The target was the anti-sigma factor antagonist from Tissierellia.

Target sequence: MFNIDFQENGELVVSLSGDLDINTVKQFQDEVLKNYSQVDKDFVFDLKDLDYIDSTGLGAIITVYKEVNDKGYKLRVINAKKNVRKLFFITELDSLFEIGE

Starting nanobody, numbered sequentially along the chain: QVQLVETGGGLVQPGGSLKLSCAASGSIFSSLVVGWYRQAPGKQRELVATMSPSGRIYSEDSVKGRFTISRDNAKNTVYLQMNSLKPEDTAVYYCNALSVGLGGPTYWGQGTQVTVSS

Modelled complex:
């Protein structure tokens, strides 16, 4: 199961819940495109309720990062659970964008 | 594009050892996060071990001390040395690569079966 919500507070806050994996990454990609067809502000992924991510999910986040960065904006990740946060550091994504609390 | 081909799976007795190899095609191998996943019947695919381009290593607690991931960039190959094998290690093992810079984001091999049984 996978859900995504969008909120705007000067930044686009994208809240992910459930599993972001090979079975759900298409839904993630479609929802991002539908709700935000043009990057015009900073992105925040709120992963408080994200239970699982695999390399396909990480790849999809990297794709969003590249779009945001190419437009001159920043992307950061907040509230990742310990298991998910650790994967961001092990894969060295902390060298591309901020991995916060 | 990166293609990944696993070899080295098979049948082994409990307490035995196997070494899995994953040959990668393409010039970007040294920039990839490489790793091994496994999937037992009826279970979710799970991360076993991963290695970043700078050499950061992660291993699941259930295999820590028994399994060792390594890579040889000159041969475009990632390895998984599996020692002290247990029946619960029985699974299809998949080679995985993640590109954080160039190319597509993720690549998977077809998998190799490891069966630990007396």
């Amino acid at each position: 199961m996978f859900n995504i919500d969008f909120q705007e507070n000067g930044e686009l806050v994208v809240s992910l819940s459930g599993d972001l994996d090979i079975n759900t990454v298409k839904q993630f990609q479609d929802e991002v495109l539908k709700n935000y067809s043009q990057v015009d502000k900073d992105f925040v992924f709120d992963l408080k309720d994200l239970d699982y991510i695999d390399s396909t999910g990480l790849g999809a986040i990297i794709t969003v990062y590249k779009e945001v960065n190419d437009k001159g904006y920043k992307l950061r990740v907040i509230n990742a659970k310990k298991n998910v946060r650790k994967l961001f550091f092990i894969t060295e994504l902390d060298s591309l964008f901020e991995i916060g609390e | 594009q990166v293609q990944l081909v696993e070899t080295g799976g098979g049948l082994v007795q409990p307490g035995g050892s196997l070494k899995l190899s994953c040959a990668a095609s393409g010039s970007i191998f040294s920039s990839l996060v490489v790793g091994w996943y496994r999937q037992a019947p009826g279970k979710q695919r799970e991360l076993v071990a991963t290695m970043s381009p700078s050499g950061r290593i992660y291993s699941e607690d259930s295999v820590k001390g028994r399994f060792t991931i390594s890579r040889d960039n000159a041969k475009n190959t990632v390895y998984l040395q599996m020692n002290s094998l247990k029946p619960e290690d029985t699974a299809v093992y998949y080679c995985n690569a993640l590109s954080v810079g160039l190319g597509g984001p993720t690549y998977w091999g077809q998998g190799t079966q490891v069966t630990v049984s007396s």

All structures and effects described here came from a structural model, so they are plausible predictions that no measurement has verified.

The first step, Y58W in CDR2, was predicted to be harmless but no help. The binder's Tyr58 had rested against the target's Lys86 and Ile90, and the larger tryptophan ring lay on the same residues. Elsewhere, the binder's Val100 lost contact with target Leu93. One aromatic ring apparently stood in for the other, and the starting design remained the parent, the best design so far.

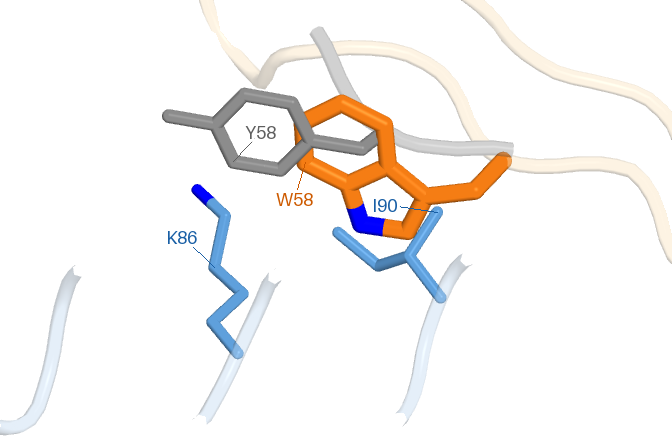
Y58W beside target Lys86 and Ile90, with the old side chain in gray, the new one in orange and target residues in blue. In every panel, a dashed line is a polar contact in that particular model; a bond that most other predictions lack is treated as absent in the text.

S54R, also in CDR2, left predicted binding about the same. Ser54 had hydrogen-bonded to target Glu92 through both backbone and side chain. Arginine kept the backbone bond, leaned on the glutamate and formed a salt bridge with it, while the binder's Gly103 gained a backbone hydrogen bond to target Lys66. Trading one polar interaction for another may have been an even exchange. The swap was not kept.

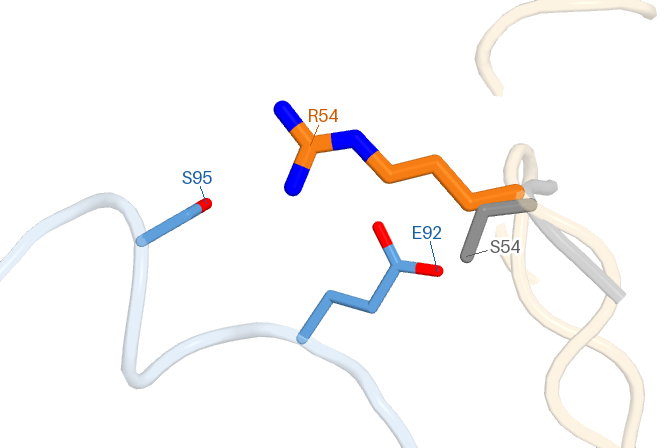
S54R with target Glu92 and Ser95.

With L98M in CDR3, the nanobody was far less likely to bind, by the model. Leu98 had sat against Leu58, Ile62 and Thr91 on the target's helices, whereas the methionine variant could not be placed reliably on the target. A compact, branched side chain may suit this largely nonpolar patch better than a long, flexible one, though there were no new contacts to check that against. Leucine stayed.

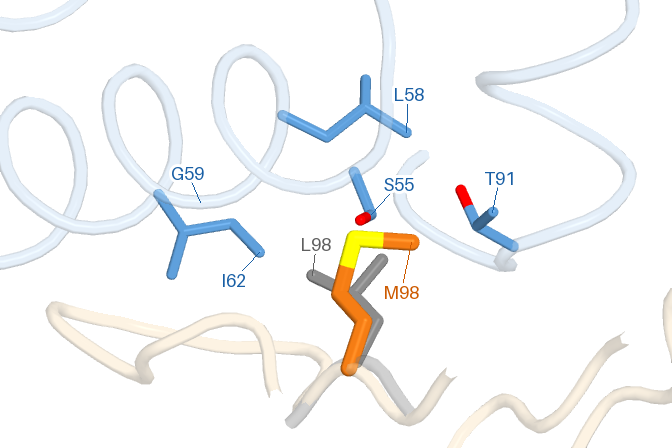
L98M laid onto the parent's pose, with target Ser55, Leu58, Gly59, Ile62 and Thr91.

T106S in CDR3 was predicted to strengthen binding. Thr106 had touched target Ser55 and Thr56; serine stayed against Ser55 and added a hydrogen bond to it. Dropping the methyl group may have let the hydroxyl settle closer to the helix.

Contacts also shifted farther away. The binder's framework Gln44 gained a hydrogen bond to target Asp19 and contact with target Tyr52, and the binder's Tyr58 formed a hydrogen bond to target Lys86. Backbone bonds from binder Ser54 to target Glu92 and from binder Gly101 to target Lys66 disappeared. This variant became the parent.

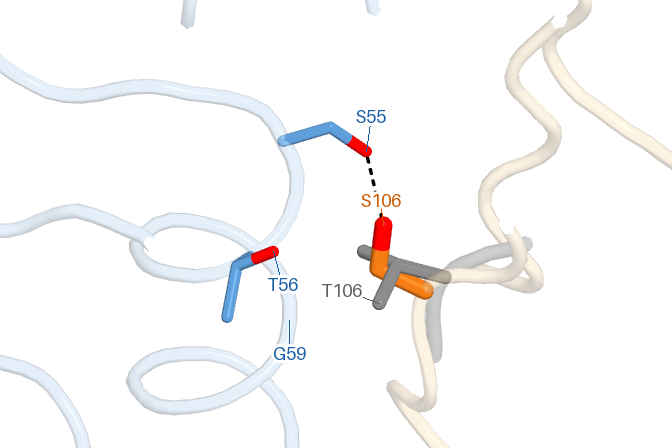
T106S with target Ser55, Thr56 and Gly59.

S52V in CDR2 was predicted to be helpful. Ser52 had touched target Glu92 and hydrogen-bonded to it. Valine gave up that bond but lay against both Thr91 and Glu92 of the target, and the binder's Arg56 gained a salt bridge to Glu92. The binder also lost Ser54's remaining hydrogen bond to that glutamate, Val33's contact with target Thr91 and Tyr58's packing against target Lys86.

A small nonpolar side chain here, with arginine answering the charge, plausibly served better than the serine hydroxyls had. The swap was carried forward alongside T106S.

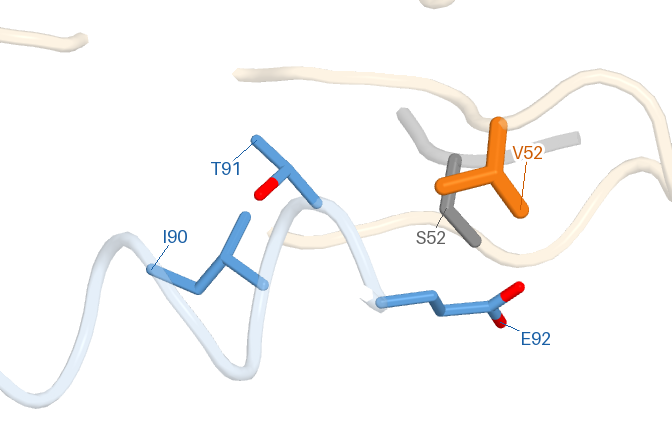
S52V with target Ile90, Thr91 and Glu92.

S54R, repeated on this parent, made no real difference to predicted binding. By now Ser54 only grazed target Glu92, and arginine found no lasting partner, although the binder's Leu98 regained contact with target Leu58 and Thr91. With the binder's Arg56 already paired to the glutamate, another positive charge may have had little to add. The parent was unchanged.

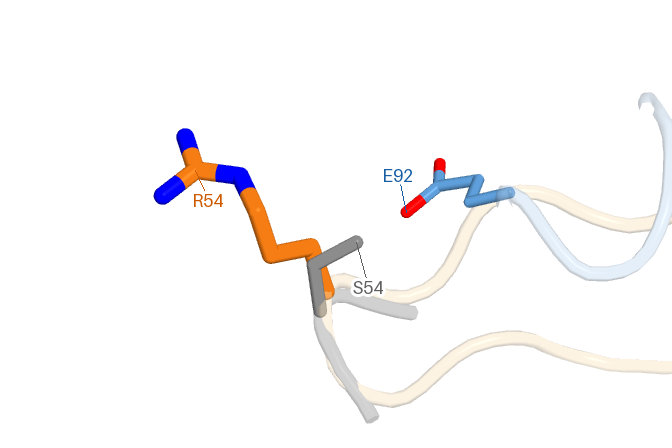
S54R with target Glu92.

Predicted binding was much weaker after V52K. Where valine had fitted against target Thr91 and Glu92, lysine touched Ile90 and Glu92 and made a salt bridge to the latter. Meanwhile the binder's Arg56 lost its hydrogen bond to the backbone of target Phe89 and its packing on Glu92. The long, charged side chain probably competed with the arginine, costing more than the new bridge returned. Valine was retained.

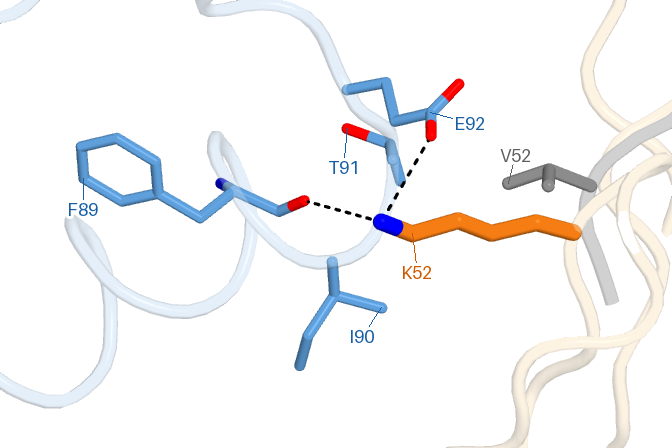
V52K with target Phe89, Ile90, Thr91 and Glu92.

S106G was expected to hurt. Serine had both touched and hydrogen-bonded to target Ser55, while glycine merely brushed Ser55 and Gly59. The binder's Gly103 lost a backbone hydrogen bond to target Thr63, though its Leu98 picked up target Leu58. Removing the side chain may have left a gap and loosened CDR3, and the swap was dropped.

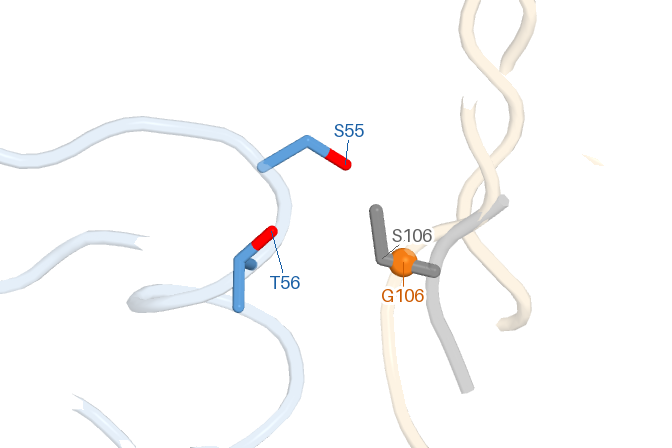
S106G with target Ser55 and Thr56.

S106A was predicted to be harmless, with no gain over the parent. Alanine could not make serine's hydrogen bond but still sat against target Ser55, and the binder's Leu98 gained contact with target Thr91. Set beside glycine and threonine, this suggested that filling a small space mattered more than the hydrogen bond itself. The parent kept Ser106.

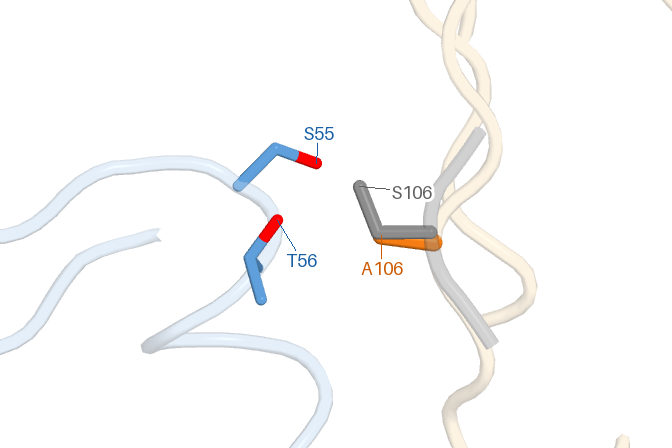
S106A with target Ser55 and Thr56.

By the model, S54F made the design less likely to bind. Serine had been only lightly in touch with target Glu92, and phenylalanine held no stable contact. The binder's Tyr58 and Leu98 gained contacts with target Lys86 and Leu58, respectively, so the contacts did not explain the decline. A large hydrophobic ring left without a partner was one possible cause. Serine remained.

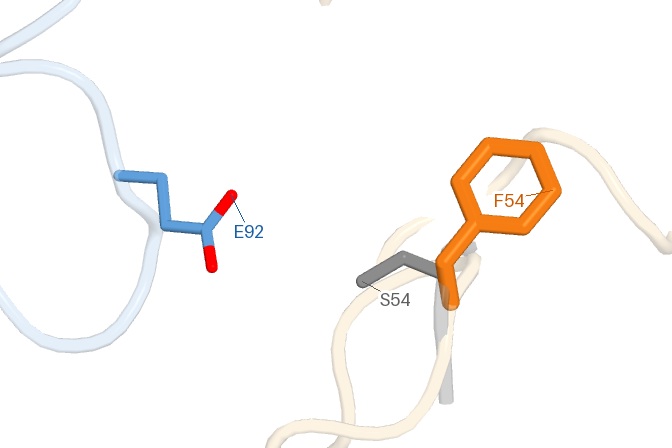
S54F with target Glu92.

S106L was predicted to be very harmful. In place of serine's close fit against target Ser55, the model found no dependable arrangement of the complex. Leucine was probably too bulky for the space beside that helix, in line with serine having outdone threonine and alanine having matched serine. The swap was discarded.

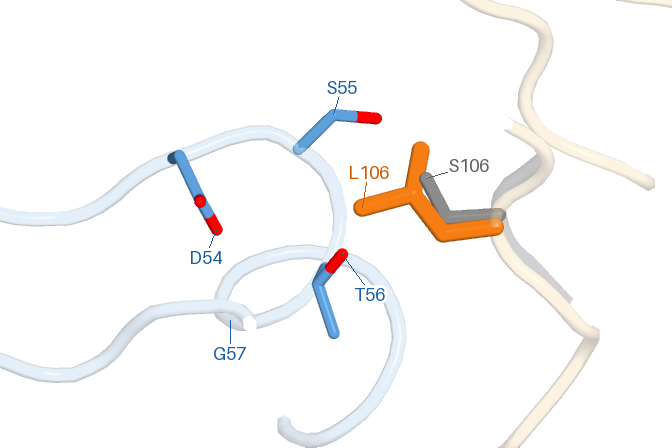
S106L laid onto the parent's pose, with target Asp54, Ser55, Thr56 and Gly57.

Y58L was predicted to weaken binding. The parent's tyrosine lay on target Ile90, while leucine reached Lys86 and Leu87 as well. The binder's Arg56 and Leu98 also gained contacts with target Ile90 and Leu58, respectively, but its Val52 came away from target Glu92 and its Glu60 lost a salt bridge to target Lys86. Touching more residues was no advantage here, perhaps because a flat ring covered Ile90 better. Tyrosine stayed.

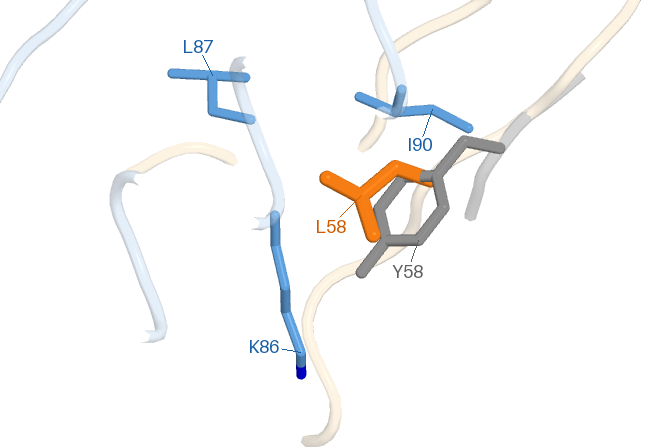
Y58L with target Lys86, Leu87 and Ile90.

After L98F, predicted binding was far weaker. Leu98 in this parent rested on target Ile62, and phenylalanine spread across Ser55, Ile62 and Thr91. The binder's Ser106 gained contact with target Thr56, but its framework Trp108 lost contact with target Ser55. The ring may have crowded its neighbours at the helix. Together with the methionine result, this pointed to a need for leucine's shape, beyond hydrophobicity alone, and Leu98 was kept.

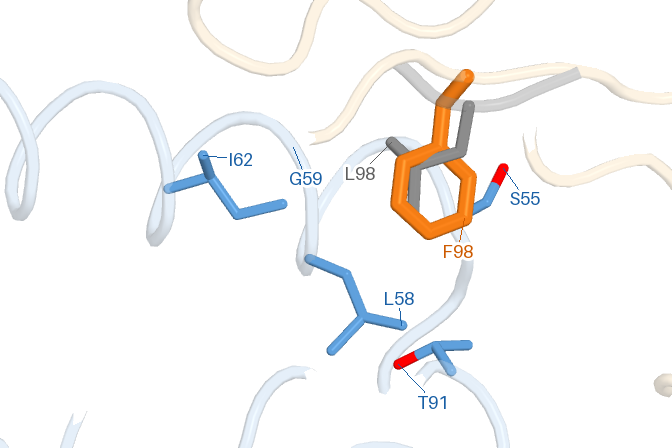
L98F with target Ser55, Leu58, Gly59, Ile62 and Thr91.

The Y58M step was expected to hurt. Methionine kept tyrosine's contact with target Ile90 and added Lys86, while the binder's Arg56 and Leu98 again picked up target Ile90 and Leu58. Arg56 no longer lay against target Glu92, however, and binder Glu60 lost its bridge to Lys86. Like leucine, a nonpolar chain seemed a poor substitute for the ring, and the parent stood.

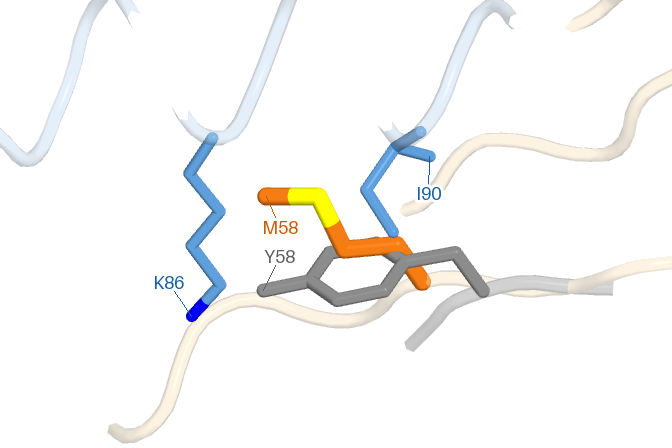
Y58M with target Lys86 and Ile90.

Y58R was predicted to be harmful. Arginine touched target Ile90 as tyrosine had, and the binder's Leu47 gained contact with target Leu87. The binder's Arg56, though, lost its hydrogen bond to the target's Phe89 backbone and its packing on Glu92. A flexible, positive side chain was probably ill suited to a nonpolar spot near target Lys86. The swap was set aside.

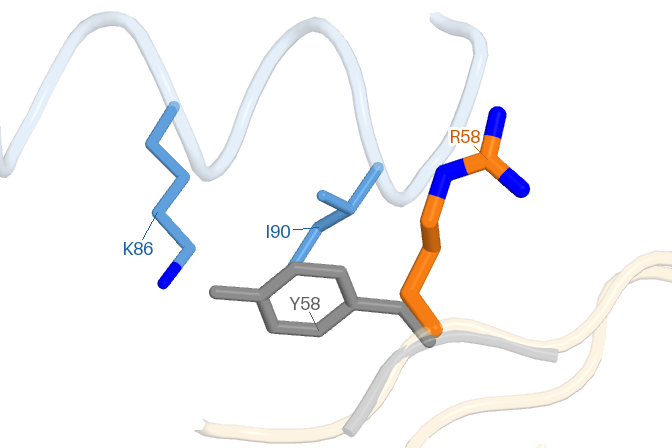
Y58R with target Lys86 and Ile90.

Y58W, now on the S52V/T106S parent, was predicted to strengthen binding. Tryptophan lay on target Ile90 just as tyrosine had, and the only other change was loss of the salt bridge from binder Glu60 to target Lys86. That loss alone was therefore unlikely to explain the leucine and methionine results.

The contacts did not account for the gain, although a broader ring might cover Ile90 more fully. Since the same swap had been neutral in the starting design, its value apparently depended on one or both of the swaps kept in between. It was carried forward.

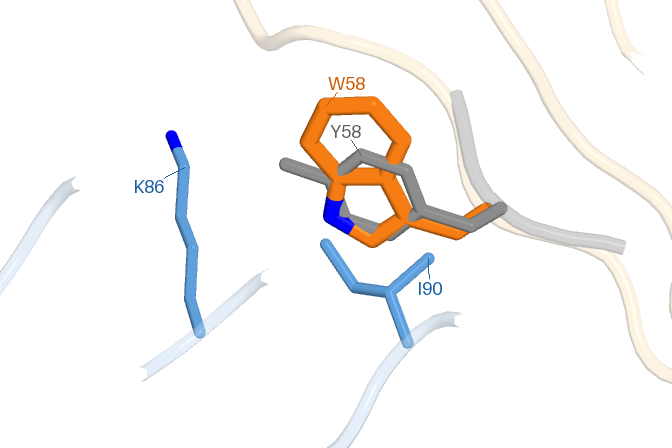
Y58W with target Lys86 and Ile90.

The best design overall was S52V/Y58W/T106S, which by the model was far more likely to bind than the starting nanobody.

Final sequence: QVQLVETGGGLVQPGGSLKLSCAASGSIFSSLVVGWYRQAPGKQRELVATMVPSGRIWSEDSVKGRFTISRDNAKNTVYLQMNSLKPEDTAVYYCNALSVGLGGPSYWGQGTQVTVSS

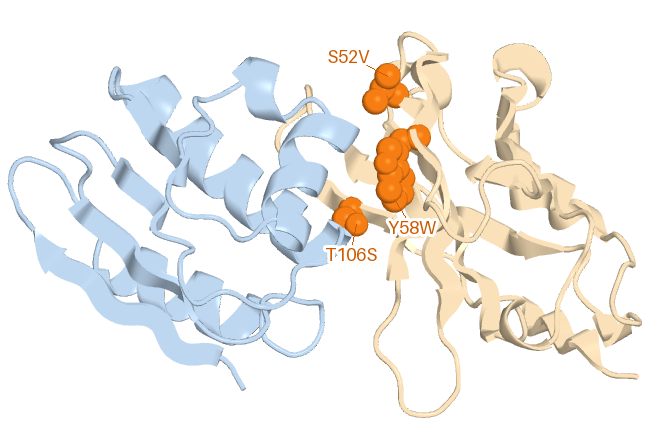
The whole final complex, with the target in pale blue, the binder in pale orange and the side chains of S52V/Y58W/T106S as orange spheres.

The predictions favored a binder that covered the target's Ile90 to Glu92 stretch with CDR2. That meant a small nonpolar Val52 against target Thr91 and Glu92, and an aromatic ring at binder position 58 on target Ile90, with tryptophan best once Val52 and Ser106 were present. The binder's Arg56, never itself swapped, paired with target Glu92 and hydrogen-bonded to the Phe89 backbone.

In CDR3, the model preferred leucine at 98 against target Ile62, and serine or alanine at 106 against target Ser55. Other binder residues supported the final interface without being tested: Val100 lay on target Ile62, Leu93 and Leu96; Tyr37, Asn96 and Trp108 gathered around target Ser55; and Gln44 and Arg45 met target Tyr52.

The predictions argued most strongly against lysine at binder position 52, methionine or phenylalanine at 98, and leucine at 106. They also disfavored glycine at 106, phenylalanine at 54, and leucine, methionine or arginine at 58. Added positive charge near target Glu92 brought no predicted gain, and side chains of fitting size and shape appeared to matter more than extra contacts.